# Editing a minibinder against a VRR-NUC domain-containing protein

The target is a VRR-NUC domain-containing protein.

Target sequence: MKGEAGLQSSCIEWFNLQFPKLKLLLFAVPNGGRRNKIEAANLKRQGVRAGVADLILLFPKGGHGSLCIEMKYKKGTQQDSQKDWQRVAEAAGNKYVVCRSLNEFMKEVKNYLGIER

Starting binder sequence: DKEEERAFSKFSKQFYSKLIKVIRAARGKLPSEKTFKRLVRWAKELKKATTPFQFALWAAKIHEIFSKLKGVDADKIFLDIAFSLD

Co-folded model of the target and the binder:
């Protein structure tokens, strides 16, 4: 896999190897891929939300209920829907980060869990 | 997916088995017996979790109570439990 999907896959692989006891608590939220209008409408009716973070770690730490992670590749930037969702997620007591590389992902996860090594 | 739910249920039960011991050990540090009974009830709900969302609901509530207690490191407790699971 290449691009953002490939980066995200690498991050998941690293997490599962480093923290196998937590692997069931880190999951992807489907928010991309090709869809025709009928499929998109059906997913929206099923509760799919624009702007939701790509990955969520549902483990409470540091006064936050979860860590929400938006993956960006190269020059990708947050869209308005993603900025709106971030605001709501943070107000609800979650931590939100944007990661552009495996190294950034590793640093943010270790920082959230309080594990520097 | 029934396989994913079974795997998560196993995680929840294992987490509960460690968490309930910590709650009982913390009883003397809690502000009231009412708080102790509440933590036990929330832990039993956590035990039933079959999805990460169900787990997180109760985990966050219990974590918040521990985070308000003097001499109790809620973050360390939760990490220690998680890393001790089979």
């Amino acid at each position: 896999m290449k691009g953002e999907a490939g980066l995200q896959s690498s991050c998941i692989e690293w997490f599962n190897l480093q923290f196998p006891k937590l692997k069931l608590l880190l999951f992807a939220v489907p928010n991309g891929g090709r869809r025709n209008k009928i499929e998109a409408a059906n997913l929206k009716r099923q509760g799919v939300r624009a702007g939701v973070a790509d990955l969520i770690l549902l483990f409470p730490k540091g006064g936050h209920g979860s860590l929400c992670i938006e993956m960006k590749y190269k020059k990708g930037t947050q869209q308005d829907s993603q900025k709106d969702w971030q605001r709501v997620a943070e107000a609800a007591g979650n931590k939100y980060v944007v990661c552009r590389s495996l190294n950034e992902f590793m640093k943010e996860v270790k920082n959230y869990l309080g594990i520097e090594r | 997916d029934k396989e994913e739910e079974r795997a998560f249920s196993k995680f929840s039960k294992q987490f509960y088995s460690k968490l309930i011991k910590v709650i009982r050990a913390a009883r003397g540090k809690l502000p009231s017996e009412k708080t102790f009974k509440r933590l036990v009830r929330w832990a039993k709900e956590l035990k039933k979790a079959t999805t990460p969302f169900q787990f997180a609901l109760w985990a966050a509530k219990i974590h918040e109570i521990f985070s308000k207690l003097k001499g109790v490191d809620a973050d360390k407790i939760f990490l220690d439990i998680a890393f001790s699971l089979d």

All structures and binding outcomes here are computed predictions, with no experiment behind them.

## 1. Asp75Trp

True or false: compared with the parent (the best design so far, here the starting binder), Asp75Trp changes predicted binding very little.

Result: False; predicted binding deteriorates, and the edit is dropped. In binder helix 4, Asp75 forms a salt bridge with target Lys61 and a hydrogen bond to the backbone of target Gly62. Bulky, neutral tryptophan cannot supply that charge pairing, a likely cause, though this candidate has no reliable modelled pose.

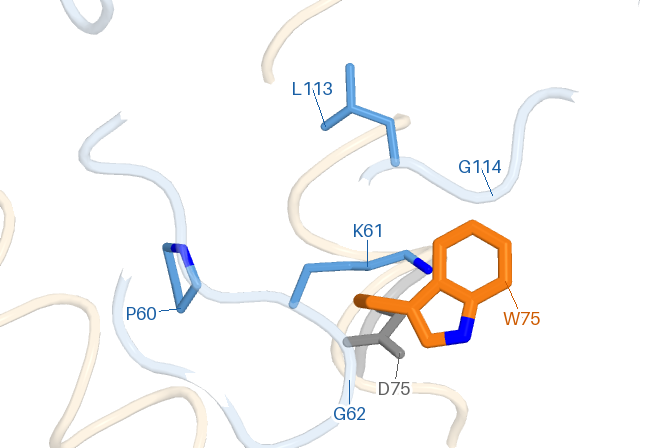
Asp75Trp is overlaid on the parent's pose, with the old side chain gray, the new one orange, and target residues, including Lys61 and Gly62, blue. These views use one predicted model apiece and draw its polar contacts as dashes; the description keeps to bonds found in a majority of the models.

## 2. Pro52Arg

Would Pro52Arg leave the binder binding any differently from the parent?

Result: No, essentially no differently in the prediction, so the parent stays. Pro52, in binder helix 3, rests against target Phe27. The arginine candidate cannot be placed with confidence, so contacts do not explain why the edit is tolerated.

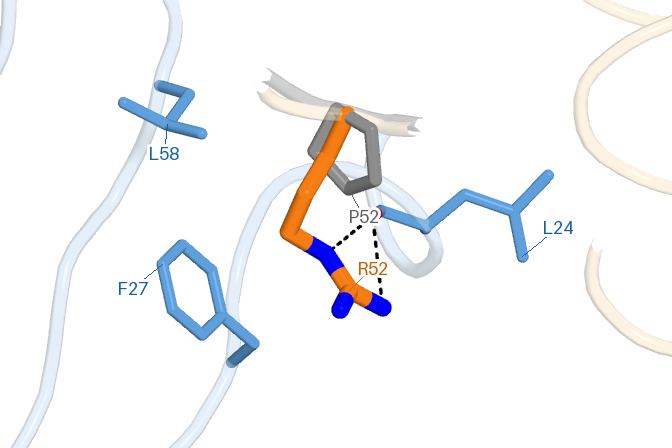
Pro52Arg appears with target Leu24, Phe27 and Leu58.

## 3. Ala60Ser

Would Ala60Ser likely compromise the binder's hold on the target?

Result: Unlikely; the predicted hold stays about the same, and alanine remains. Binder Ala60 only grazes target Pro60, and serine brushes target Pro60 and Gly65. Either small side chain seems to suit such light contact.

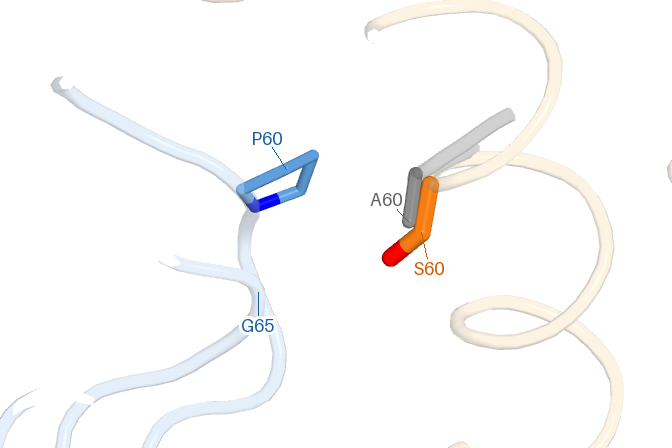
Ala60Ser is shown beside target Pro60 and Gly65.

## 4. Ser67Tyr

What happens to binding if we go with Ser67Tyr?

Result: Predicted binding improves, and this candidate becomes the parent. Ser67, in binder helix 3, has no lasting contact with the target. Tyrosine reaches target Gly62 and Gly63 and hydrogen-bonds to the Gly62 backbone, while binder His63 gains contact with target Lys61. Glycines leave a loop's backbone exposed, which probably suits a flat ring tipped with a hydroxyl.

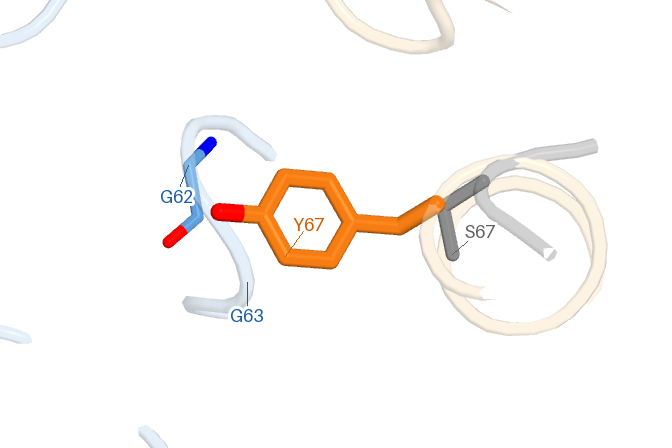
Ser67Tyr appears with target Gly62 and Gly63.

## 5. Asp75Gln

If Asp75Gln went into the binder, would the complex be more or less stable?

Result: Less stable, by prediction, so aspartate stays. Glutamine could in principle hydrogen-bond to the target's Gly62 backbone, but it has no charge to pair with target Lys61. Its pose is uncertain, yet setbacks with both glutamine and tryptophan suggest that the negative charge matters.

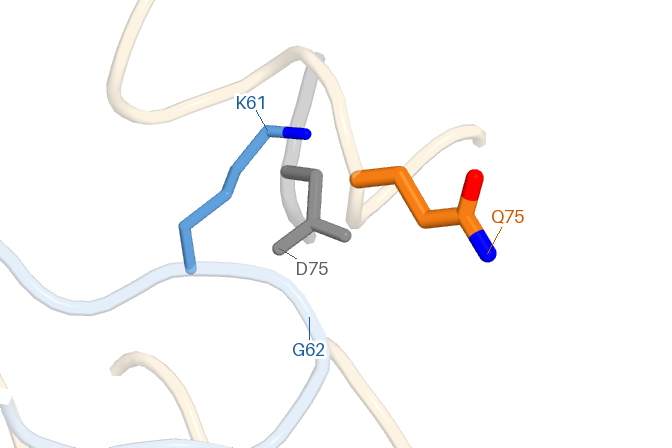
Asp75Gln is drawn with target Lys61 and Gly62.

## 6. Phe55Lys

True or false: compared with the parent, Phe55Lys changes binding very little.

Result: False; predicted binding deteriorates sharply, and the edit is discarded. Phe55, in binder helix 3, lies against target Leu25. No dependable pose emerges with lysine, but trading an aromatic ring for a charged group probably spoils this hydrophobic contact.

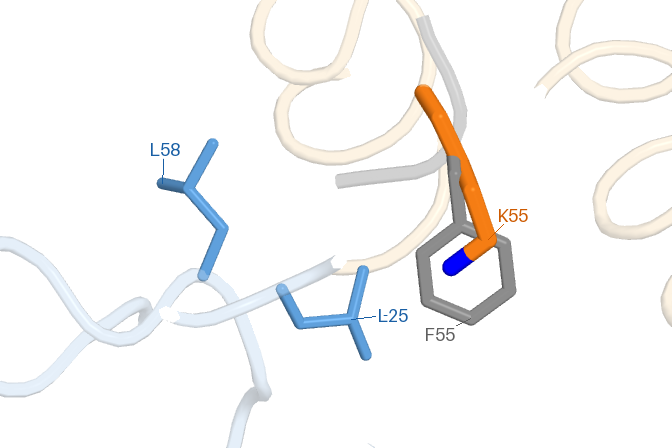
Phe55Lys is shown with target Leu25 and Leu58.

## 7. His63Asp

Would His63Asp make the binder bind any differently from the parent?

Result: Yes, far more weakly in the prediction, so histidine stays. Binder His63 sits against Pro60 and Lys61 of the target loop. Aspartate is shorter and costly to bury, which may outweigh any attraction to the lysine, although the candidate's placement is unresolved.

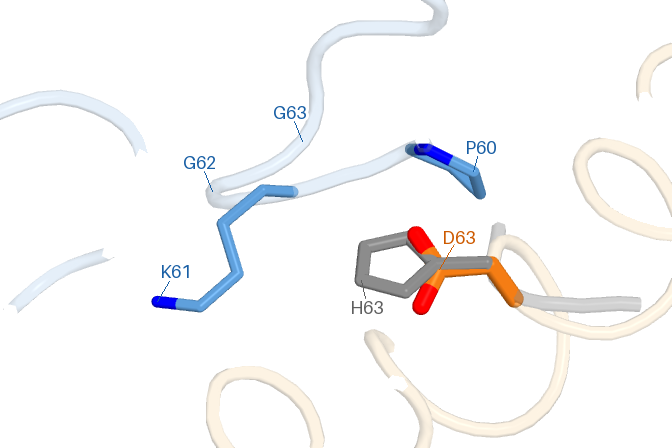
His63Asp appears beside the target loop from Pro60 to Gly63.

## 8. Phe8Met

Would Phe8Met likely compromise the binder's hold?

Result: Unlikely; the hold is predicted to tighten, and the edit is carried forward. At position 8 in binder helix 1, both side chains touch target Leu24 and Leu25. The contacts do not explain the gain, though flexible methionine may fit the leucines more comfortably than a rigid ring.

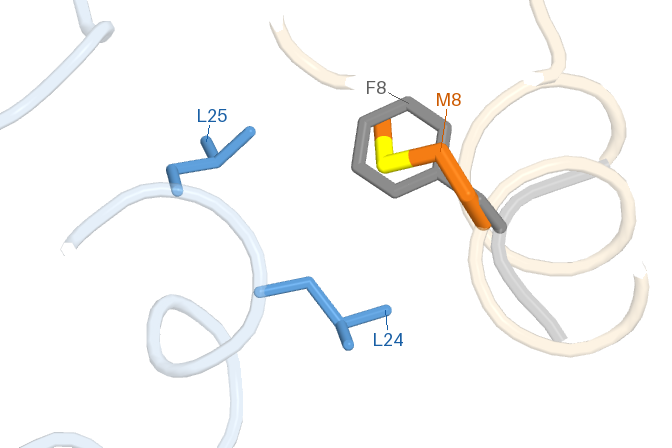
Phe8Met is drawn with target Leu24 and Leu25.

## 9. Asp86Ser

What happens to binding with Asp86Ser?

Result: Very little; predicted binding is roughly unchanged, and the parent stands. The binder's last residue only skims target Lys21, whether it is aspartate or serine. Unlike binder Asp75, this aspartate forms no modelled salt bridge, which may be why its charge is dispensable.

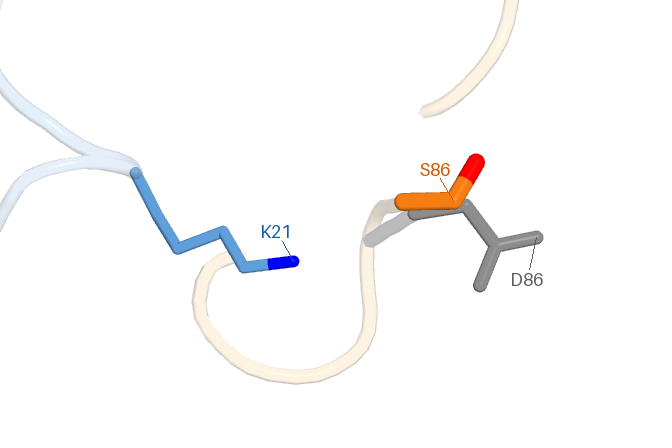
Asp86Ser is shown near target Lys21.

## 10. Ala59Phe

If Ala59Phe went into the binder, would the complex be more or less stable?

Result: Much less stable, as computed, so alanine remains. Ala59, in binder helix 3, nestles against target Pro60. A phenyl ring probably needs more room than this spot offers, but there is no trustworthy pose to confirm the crowding.

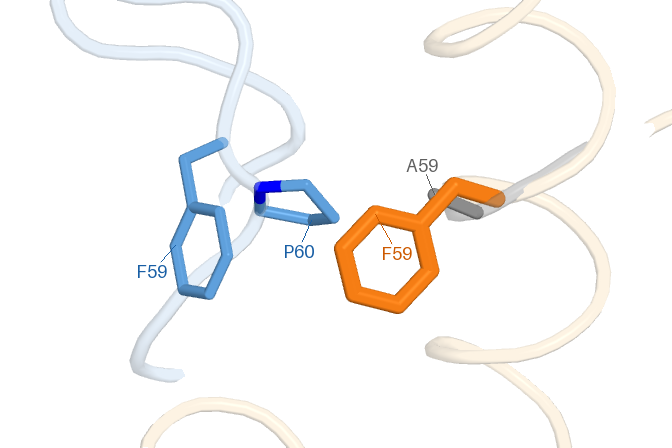
Ala59Phe appears with target Phe59 and Pro60.

## 11. Ala56Gly

True or false: Ala56Gly leaves binding much as it is in the parent.

Result: False; predicted binding improves greatly, making this candidate the parent. Ala56, in binder helix 3, presses on target Leu58, which glycine hardly reaches. Binder Pro52 gains contact with target Leu25 and Leu58, and binder Phe53 with target Ile56. Meanwhile, binder Met8 loses target Leu24, and binder Leu79 loses target Leu113. Glycine usually destabilizes a helix, but removing the methyl group here may let its neighbours settle closer to the target's hydrophobic surface.

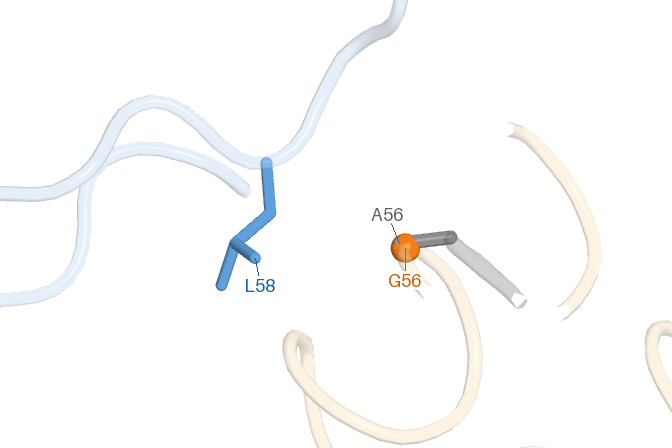
Ala56Gly is shown beside target Leu58.

## 12. Phe66Leu

Would Phe66Leu leave the binder binding any differently from the parent?

Result: No, predicted binding is essentially the same, and the edit is not kept. Neither side chain at this helix 3 position steadily engages the target, which probably explains the tolerance. Binder Met8 regains contact with target Leu24, without evident benefit.

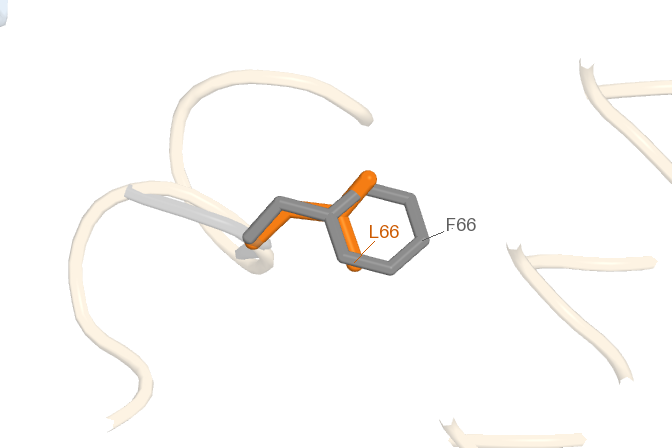
Phe66Leu is shown with no target residue close enough to draw.

## 13. Glu64Arg

Is Glu64Arg likely to compromise the binder's hold?

Result: Unlikely; the modelled hold barely changes, and glutamate stays. The edit reverses a charge on binder helix 3, but neither residue makes a persistent target contact, so the interface appears indifferent to it.

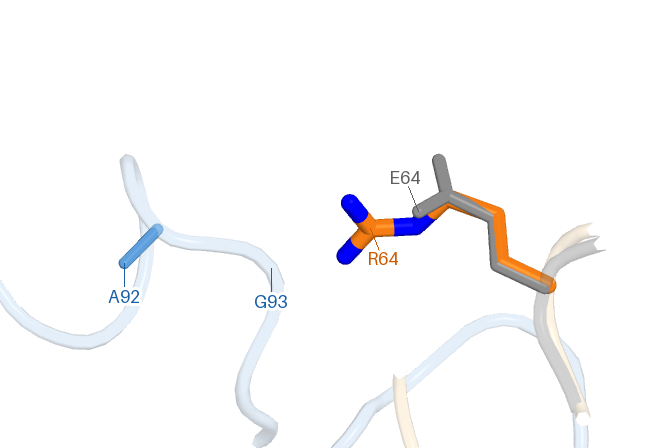
Glu64Arg is drawn with target Ala92 and Gly93.

## 14. Ala59Leu

What happens to binding if we go with Ala59Leu?

Result: Predicted binding gets weaker, so the parent stays. Leucine keeps alanine's contact with target Pro60 and adds target Phe59. However, binder Ala7 loses target Leu24, and binder Met8 and Pro52 both lose target Leu25. Together with the phenylalanine candidate, this suggests that bulk at binder position 59 props the surfaces apart elsewhere.

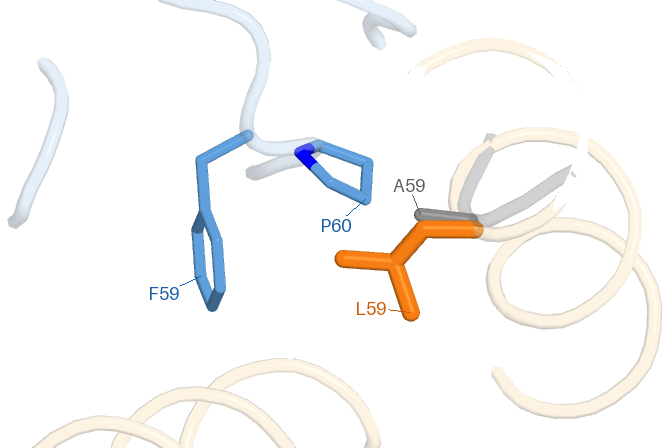
Ala59Leu appears beside target Phe59 and Pro60.

## 15. His63Met

With His63Met in the binder, would the complex be more or less stable?

Result: Far less stable in the prediction, and the edit is dropped. Methionine retains contact with target Pro60 but not Lys61, and the salt bridge from binder Asp75 to that lysine disappears. Binder Tyr67 stops resting on target Gly62, though it gains a hydrogen bond to the backbone of target Gly63. Since aspartate also fares badly, the histidine ring may help organize the contacts around this loop.

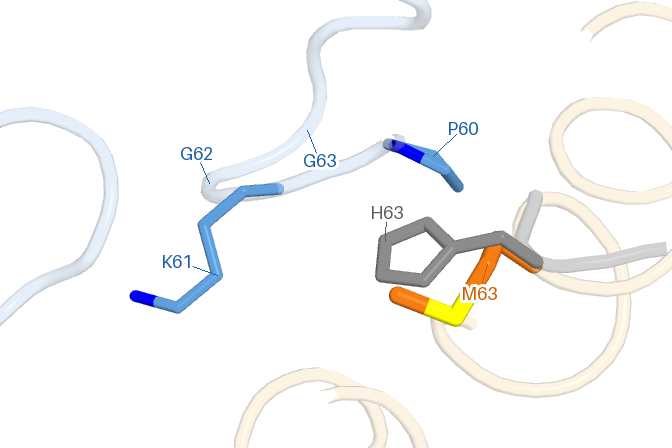
His63Met is shown with target Pro60, Lys61, Gly62 and Gly63.

## 16. Phe11Val

True or false: compared with the parent, Phe11Val changes binding very little.

Result: False; computed binding deteriorates, so phenylalanine stays. Phe11, in binder helix 1, covers target Leu24 and Leu25, whereas valine just brushes Leu24. Binder Ala7, Phe53 and Phe83 lose contact with target Leu24, Ile56 and Lys21, respectively, while binder Met8 regains target Leu24 and binder Leu79 regains target Leu113. Valine seems too short to span the leucine pair.

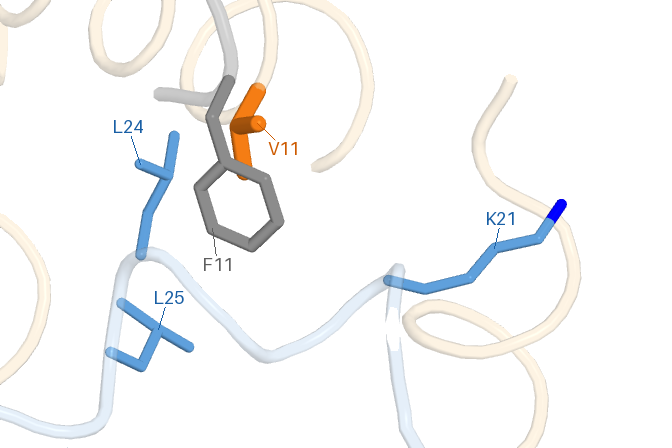
Phe11Val is drawn with target Lys21, Leu24 and Leu25.

## 17. Tyr67Ser

Would Tyr67Ser make the binder bind any differently from the parent?

Result: Yes, more weakly by prediction, so tyrosine is retained. Returning to serine removes the contacts with target Gly62 and Gly63, and binder Phe53 also loses target Ile56. Tyrosine's reach apparently still matters with Met8 and Gly56 in the binder.

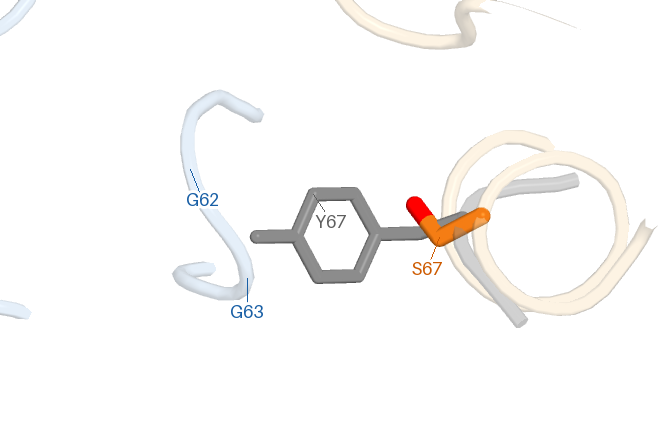
Tyr67Ser appears beside target Gly62 and Gly63.

## 18. Pro52Trp

Would Pro52Trp likely compromise the binder's hold?

Result: Yes, the predicted hold weakens severely, and proline stays. Binder Pro52 now fits against target Leu25 and Leu58, and tryptophan yields no reliable pose. Its broad, rigid rings may not fit there. Size alone is an uncertain explanation, because long but flexible arginine is tolerated in the starting binder, which still has Ala56.

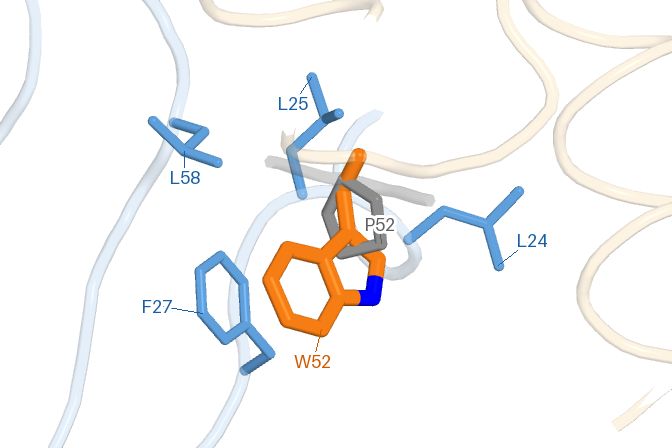
Pro52Trp is shown with target Leu24, Leu25, Phe27 and Leu58.

## Which design ranks highest?

Candidate 11, which carries Phe8Met, Ala56Gly and Ser67Tyr, is the best overall and is predicted to bind far better than the starting binder.

Final binder sequence: DKEEERAMSKFSKQFYSKLIKVIRAARGKLPSEKTFKRLVRWAKELKKATTPFQFGLWAAKIHEIFYKLKGVDADKIFLDIAFSLD

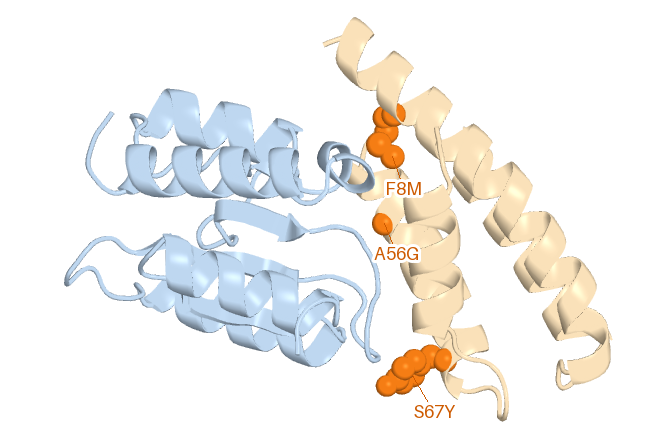
The final complex shows the target in pale blue and the binder in pale orange, with side chains that differ from the start as orange spheres.

## What does this target want from a binder?

The predictions favor hydrophobic cover for target Leu24, Leu25, Phe27, Ile56 and Leu58, supplied mainly by binder Met8, Phe11, Pro52, Phe53 and Phe55. Small residues do best where helix 3 approaches target Leu58 and Pro60: glycine at binder position 56 and alanine at 59.

Along the target loop from Pro60 to Gly63, they favor the binder's His63 ring, the reach of Tyr67 and the negative charge of Asp75. Binder Phe78, Leu79 and Ala82 also meet target Phe59, and binder Phe83 meets target Lys21, Leu22 and Ile115, though no candidate tests these positions.

The edits tried at binder positions 60, 64, 66 and 86 make little predicted difference. The predictions argue against bulk at binder position 59, tryptophan at 52, lysine at 55, a short side chain at 11, and giving up His63, Tyr67 or Asp75.